The starting design was a 92-residue minibinder against a CRM domain-containing protein from Liquorilactobacillus.

Target sequence: MSLTGKEKRFLRARAHSMRPLFQIGKEGLNAIWIEQVKRALNKRELIKVNLLQSAPFETDEARAYLEEKTDFQVIQEIGHILVLYRPADNVKNRIISDELKKL

Starting binder sequence: EPTIEDFEDAEDYLIYFMNALQNKLSEAADEFKNLEDYLEFLRERAKEALEEAKRTVRKVVGEEEYEKLIEQFEKDEKKAFDYLVEEFKAKQ

The two are predicted to dock like this:
């Protein structure tokens, strides 16, 4: 389901103080990277990733790939940072996604 | 470079460290002409860096919490090294 403008603003505010947890380097968006990011999203629901200079993608290309190949939602692009959202599979970890339901 | 103190918890530090190291090791692969030399590099330099990160986490969080974190981290370590080796072979 698409996120509303209100939901995106909420997520961006929540992500503001976060440190990027993952980097995208010259190996790009490979299967190992995606698996690790998905596990992190299953626990945290919201993370930042940083696009290194060595990456074979610009941020808009990385966004397009993630939106096509994964169920991750890119809620923000700032410089070389992408903010990713995915509701957790385990109900016990659905903290941010439950907060979105109350908007 | 961030330290363990820059993260909300030690698991985030380990995730960041492993991902950052993978990127550095991938960059370094271009310096090697053959698999045997790259494997030796991985065993000597990469393993040493990871063991230092693990010791740092162990000191900060203590033995009980460390044991909870380390099992998945070592699985991720193995997958990461296997991937780097396979990537190197594919470029031969």
């Amino acid at each position: 389901m698409s996120l509303t403008g209100k939901e995106k603003r909420f997520l961006r505010a929540r992500a503001h103080s976060m440190r990027p947890l993952f980097q995208i380097g010259k190996e790009g968006l490979n299967a190992i990277w995606i698996e690790q990011v998905k596990r992190a999203l299953n626990k945290r629901e919201l993370i930042k990733v940083n696009l290194l200079q060595s990456a074979p993608f610009e941020t808009d290309e990385a966004r397009a790939y993630l939106e096509e190949k994964t169920d991750f939602q890119v809620i923000q692009e700032i410089g070389h940072i992408l903010v990713l959202y995915r509701p957790a599979d385990n109900v016990k970890n659905r903290i941010i996604s439950d907060e979105l339901k109350k908007l | 470079e961030p330290t363990i103190e820059d993260f909300e918890d030690a698991e985030d530090y380990l995730i960041y460290f492993m991902n950052a190291l993978q990127n550095k090791l991938s960059e370094a692969a271009d310096e090697f002409k053959n698999l045997e030399d790259y494997l030796e590099f991985l065993r000597e330099r990469a393993k040493e860096a990871l063991e230092e990160a693990k010791r740092t986490v162990r000191k900060v969080v203590g033995e009980e919490e460390y044991e909870k974190l380390i099992e998945q981290f070592e699985k991720d370590e193995k997958k990461a090294f296997d991937y780097l080796v396979e990537e190197f072979k594919a470029k031969q």

Binder helix 1 lay along the target's F22–Q23 strand and the loops on either side, with its acidic first turn beside target K43 and R44. Binder helix 3 formed a second surface, reaching from target R39 to the loop carrying target K26 and E27. All structures and outcomes here were predicted rather than measured, and real binding may differ.

## Design 1: Y16L

Binder Y16, in helix 1, rested against target L21 and hydrogen-bonded to target Q23. Relative to the starting design, Y16L made the predicted interaction much weaker. The variant could not be placed reliably on the target, which suggested that the smaller leucine was a poor substitute for the ring and its hydroxyl.

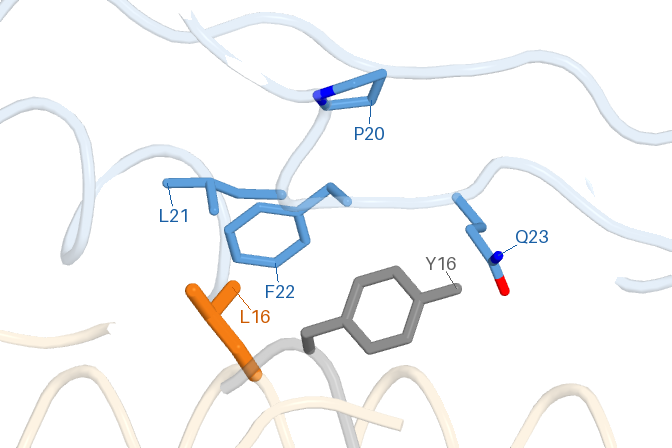
Y16L is shown with target P20, L21, F22 and Q23, with the old side chain gray, the new one orange and target residues blue. Only one of the repeated predictions is pictured each time, with dashes for its possible hydrogen bonds; only those that persist from model to model count as bonds in the text.

## Design 2: Y83F

Binder Y83, in helix 3, lay against target E27, N30 and I32. For the Y83F variant, binding was expected to be stronger than the starting design's, and it became the running best. F83 kept the same neighbors, while binder N23 gained a hydrogen bond to the backbone of target Q23 and binder Q22 lost its bond to target Q36. The ring apparently sufficed here, and the hydroxyl may have been costly to bury.

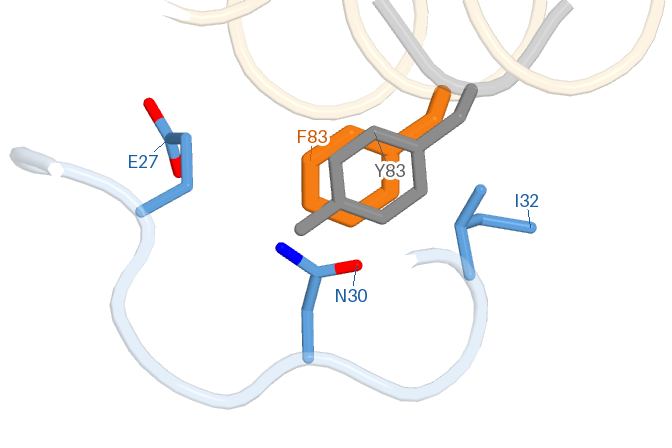
Y83F is shown with target E27, N30 and I32.

## Design 3: A20S

Binder A20, in helix 1, only grazed target Q23. The predicted consequence of A20S was preserved binding, and the swap was not kept. Serine made equally little contact, although binder D6 gained a backbone hydrogen bond with target R19. The added hydroxyl seemed to find no useful partner.

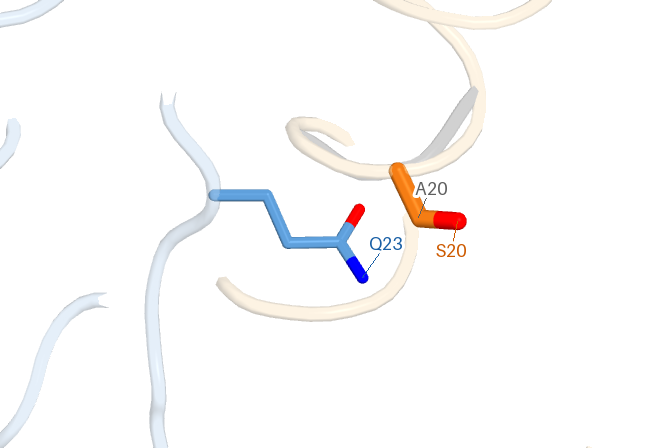
A20S is shown beside target Q23.

## Design 4: Y16M

In the running best, binder Y16 leaned on target L21. In the model, Y16M appeared to compromise binding severely. Methionine still reached target L21, but nearby contacts shifted: binder F7 left target R19, binder D12 left target L21, and binder D9 moved its salt bridge from target R44 to K43. A flexible chain may have positioned this end of the helix less well than a rigid ring.

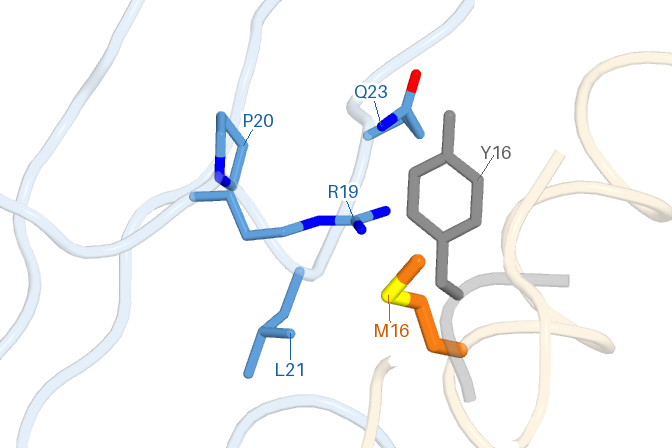
Y16M is shown with target R19, P20, L21 and Q23.

## Design 5: I15L/N23E

In helix 1, binder I15 touched target F22, while binder N23 touched target L52 and hydrogen-bonded to the target backbone at Q23 and G25. Relative to the running best, I15L/N23E made the modelled interaction far weaker, leaving no dependable bound arrangement. A charged glutamate cannot donate hydrogen bonds as an amide does, which was a plausible cause, but neither swap was tested alone.

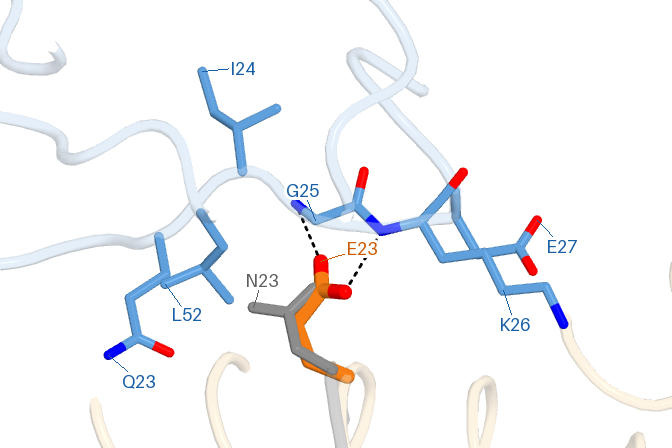
N23E is shown with target Q23, I24, G25, K26, E27 and L52.

## Design 6: S26N

Binder S26, in helix 1, made a backbone hydrogen bond with target K26 and both touched and hydrogen-bonded to target E27. For the S26N variant, binding was expected to be much weaker than the running best's. Asparagine only brushed those residues, probably because it was too large to sit so close to the loop.

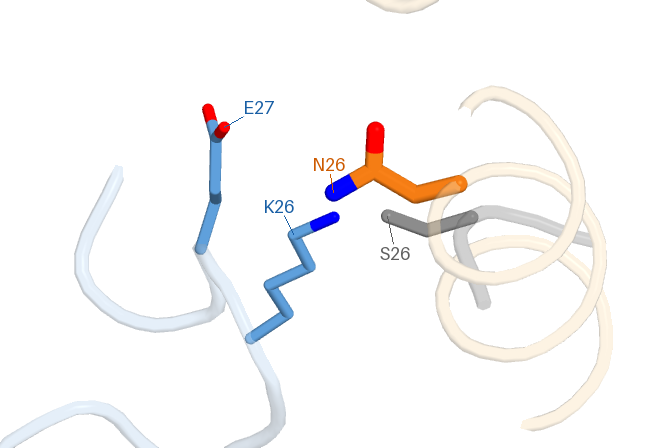
S26N is shown with target K26 and E27.

## Design 7: S26A

This swap removed the hydroxyl from binder S26, the residue bonded to target K26 and E27. The computed consequence of S26A was essentially unchanged binding, and serine stayed. Alanine still lay against target E27 but made no hydrogen bonds to the loop, and binder N23 lost its bond to the backbone of target Q23. Small size therefore seemed more important at position 26 than hydrogen bonding.

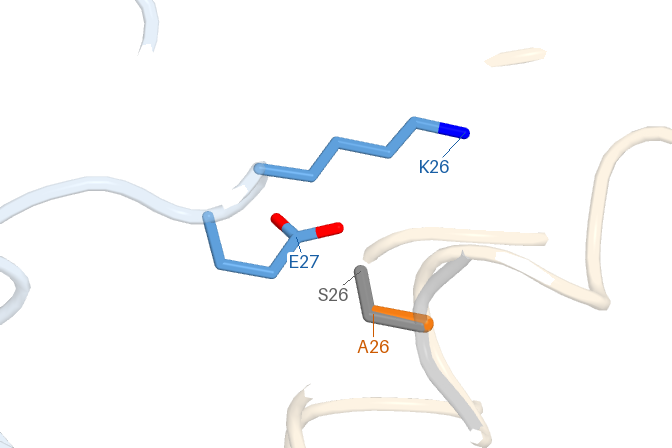
S26A is shown with target K26 and E27.

## Design 8: D6G/Y16N

Binder D6, in the loop before helix 1, had marginal contact with target R19, and binder Y16 rested on target L21. In the prediction, D6G/Y16N appeared to weaken binding greatly. Hydrogen bonds involving backbone formed from binder G6 to target R19, binder N16 to target P20 and L21, and binder A20 to target Q23. They probably could not make up for the missing ring, though glycine's flexibility may also have hurt.

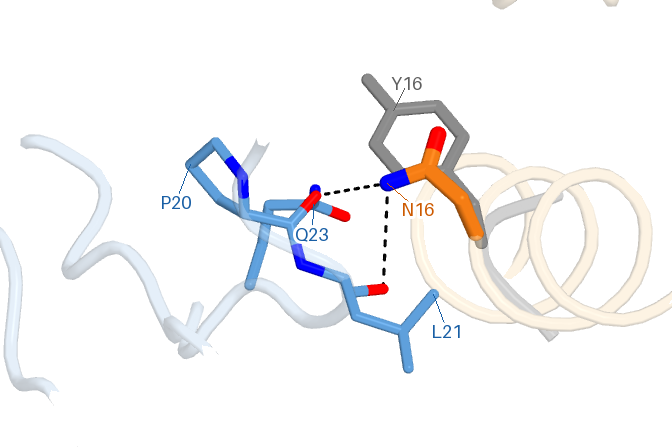
Y16N is shown with target P20, L21 and Q23.

## Design 9: N19Y/D76Q

Binder N19, in helix 1, touched target F22 and hydrogen-bonded to the backbone of target Q23. Binder D76, in helix 3, formed a salt bridge with target R39. Against the running best, N19Y/D76Q made the predicted interaction much weaker, and the binder's placement became uncertain. Tyrosine may have crowded the strand, and glutamine lacked the charge to pair with arginine, but their effects could not be separated.

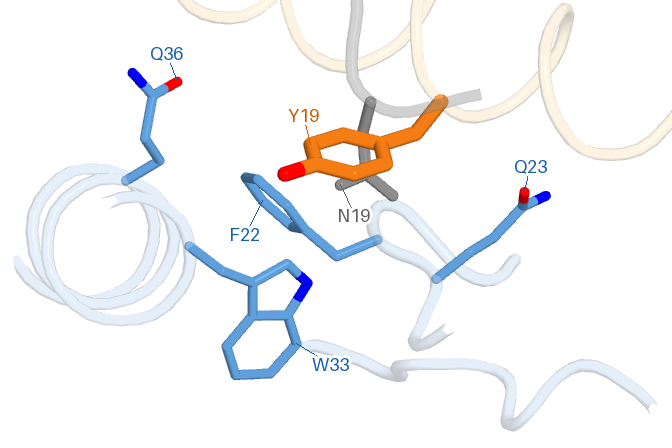
N19Y is shown with target F22, Q23, W33 and Q36.

## Design 10: Y16T

A short, branched side chain replaced the ring of binder Y16 against target L21. The Y16T variant was expected to bind far more weakly than the running best. Threonine touched target L21 and hydrogen-bonded to its backbone, but binder F7 and D12 lost contact with target R19 and L21, respectively. As with methionine, this suggested that the ring supported the surrounding packing.

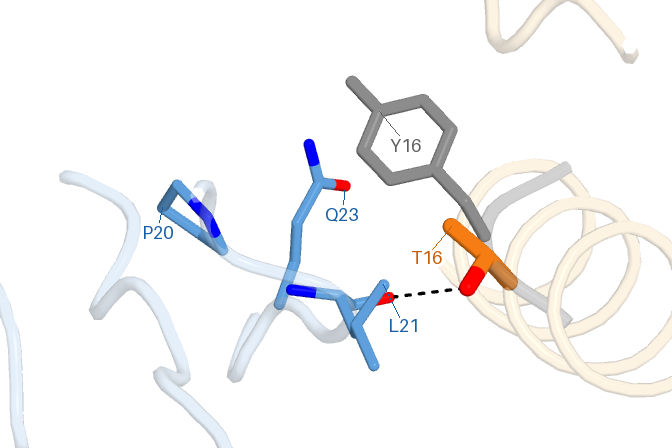
Y16T is shown with target P20, L21 and Q23.

## Design 11: E87Q/K91R

Near the end of helix 3, both residues faced like charges: binder E87 was close to target E27, and binder K91 to target K26. The predicted consequence of E87Q/K91R was strengthened binding, and both swaps joined Y83F in the running best. Binder Q87 settled against target E27, and binder R91 formed a salt bridge with that glutamate while remaining near target K26. Less repulsion and better charge pairing were likely reasons, though neither swap could be credited alone.

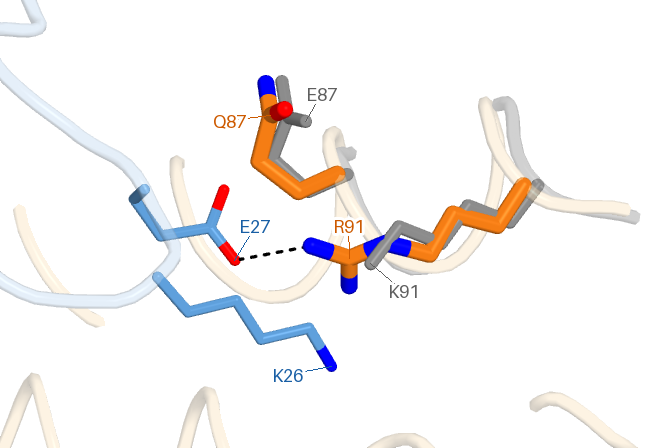
E87Q/K91R is shown with target K26 and E27.

## Design 12: Q87L

The newly introduced binder Q87 lay against target E27. In the model, Q87L appeared to impair binding sharply. Leucine kept that contact, but binder S26 lost its backbone hydrogen bond with target K26. A nonpolar side chain may have shielded the target's carboxylate from water without offering a polar partner in return.

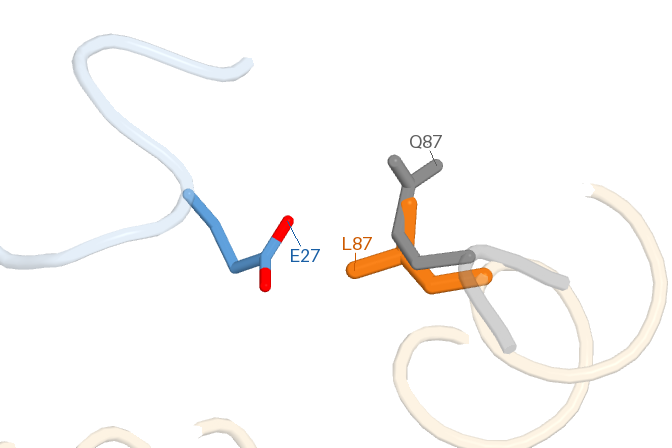
Q87L is shown beside target E27.

## Design 13: S26R/E27Q

In helix 1, binder S26 hydrogen-bonded with target K26 and E27, while the binder's own E27 touched and hydrogen-bonded to target S54. Relative to the running best, S26R/E27Q made the computed interaction far weaker. Arginine formed a salt bridge with target E27 but pressed its positive charge against target K26, and binder Q27 touched target K26 instead of S54. Bulk at position 26 was again a likely problem, possibly compounded by repulsion and the lost hydrogen bonds.

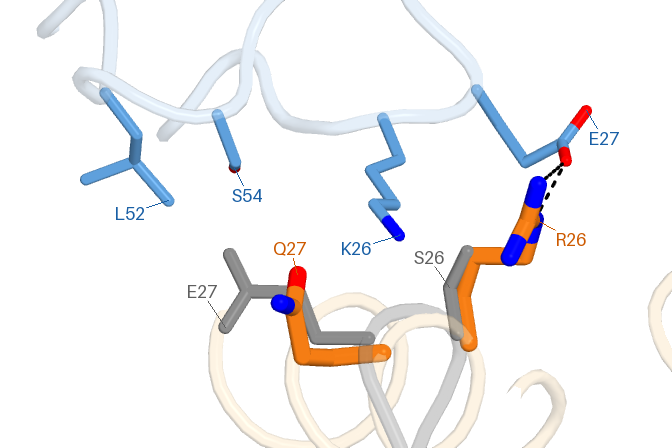
S26R/E27Q is shown with target K26, E27, L52 and S54.

## Design 14: M18K

Binder M18, in helix 1, had no consistent contact with the target. For the M18K variant, binding was expected to be on par with the running best's, and methionine was retained. Lysine hydrogen-bonded to target Q36, which binder D76 now also touched. The new bond perhaps offered little over bonding to water.

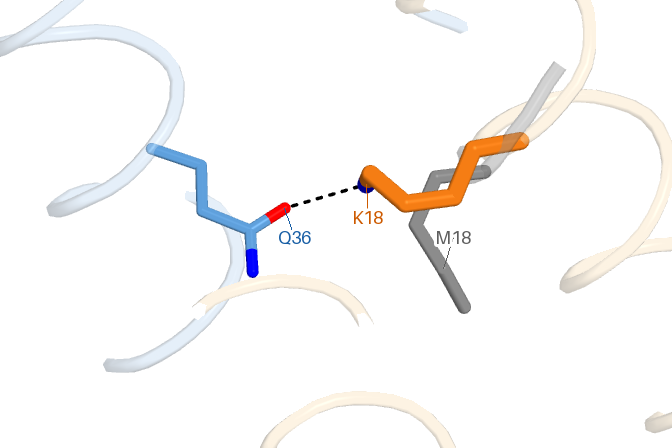
M18K is shown beside target Q36.

## Design 15: D12I

Binder D12, early in helix 1, touched target L21 and formed a salt bridge with target R44. The modelled consequence of D12I was stronger binding, making this the running best. Isoleucine lay against target K43 and R44, binder F7 gained a backbone hydrogen bond with target R44, and binder D9 paired with target K43. Binder F7 left target R19, and salt bridges from binder E11 to target R44 and binder K79 to target E35 were lost. Nonpolar contact with the long stems of the basic side chains, together with the loop's new contacts, may have outweighed these losses.

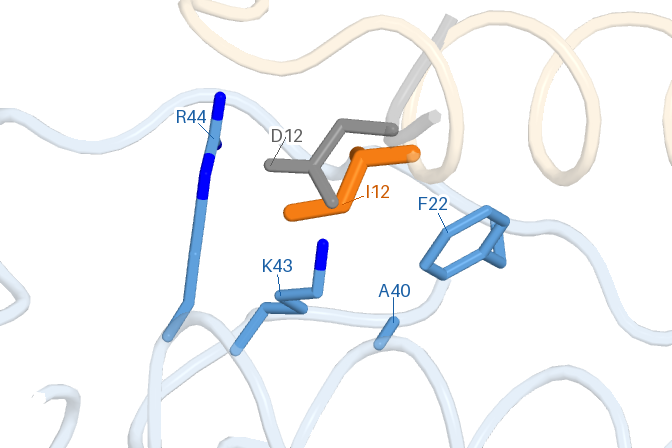
D12I is shown with target F22, A40, K43 and R44, with the old binder laid onto the new pose.

## Design 16: D30P/L84Y

Binder D30, in helix 1, formed a salt bridge with target K26, whereas binder L84, in helix 3, made no lasting target contact. In the prediction, D30P/L84Y appeared to compromise binding. Tyrosine reached target E27, but proline scarcely met target K26. Binder S26 lost its backbone bond with that lysine, and binder E11 and I15 lost contact with target R39. Proline's lack of charge and tendency to distort helices were plausible causes, although tyrosine could have contributed.

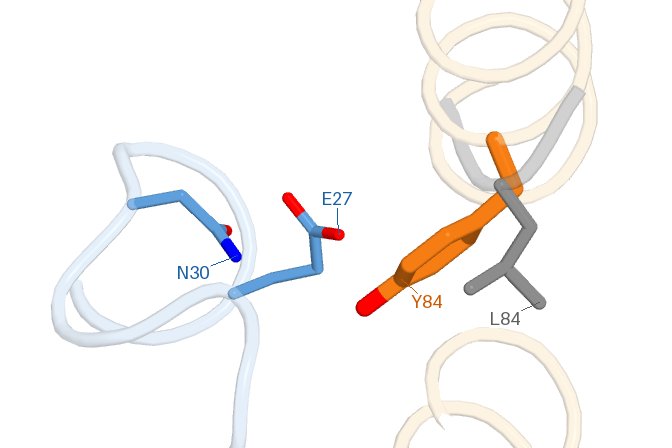
L84Y is shown with target E27 and N30.

## Design 17: M18K

With D12I in place, binder M18 made glancing contact with target Q36. Relative to this running best, M18K made the predicted interaction weaker. Lysine touched and hydrogen-bonded to target Q36, while binder Q22 lost its own bond to that residue. Competition for the same partner might explain why a previously neutral swap was now unfavorable.

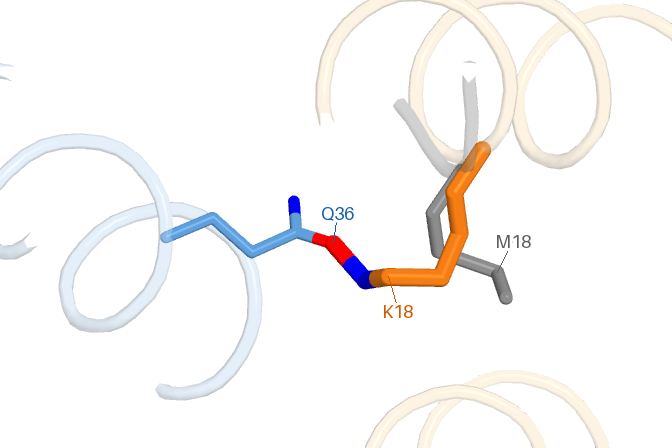
M18K is shown with target Q36.

## The final design

Design 15 was the best overall. It carried D12I/Y83F/E87Q/K91R, had a confidently modelled interface, and was predicted to bind far better than the starting design.

Final binder sequence: EPTIEDFEDAEIYLIYFMNALQNKLSEAADEFKNLEDYLEFLRERAKEALEEAKRTVRKVVGEEEYEKLIEQFEKDEKKAFDFLVEQFKARQ

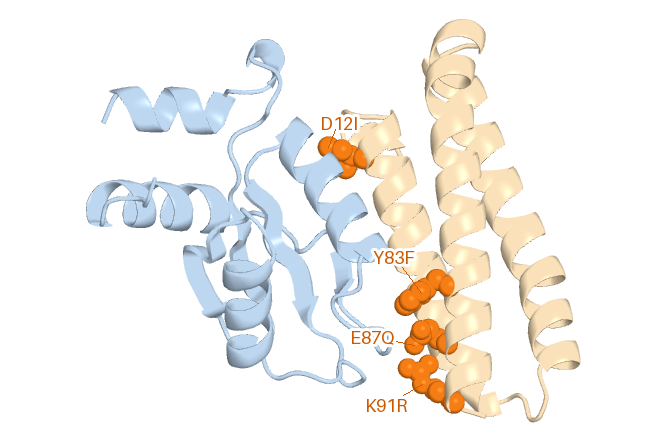
The final complex is shown with the target pale blue, the binder pale orange and the side chains changed from the start as orange spheres.

## What the predictions favored

Along the target's L21–Q23 stretch, the predictions favored keeping binder Y16, for which no smaller, nonaromatic replacement tried came close. They also supported keeping binder I15 and N19 against target F22, N23 beside target L52, and the acids D30 and D76 opposite target K26 and R39, though that evidence came only from paired swaps. Binder position 26 needed a small side chain, either serine or alanine.

Predicted gains came from isoleucine at binder position 12 against target K43 and R44, phenylalanine at 83 against target E27, N30 and I32, and the combination of a neutral amide at 87 with arginine at 91 around target E27. The predictions disfavored bulk at binder position 26, leucine at 87 and, less certainly, proline at 30. Polar swaps at binder positions 18 and 20 brought no benefit, and new hydrogen bonds or salt bridges did not rescue designs that gave up the ring at 16 or the close fit at 26.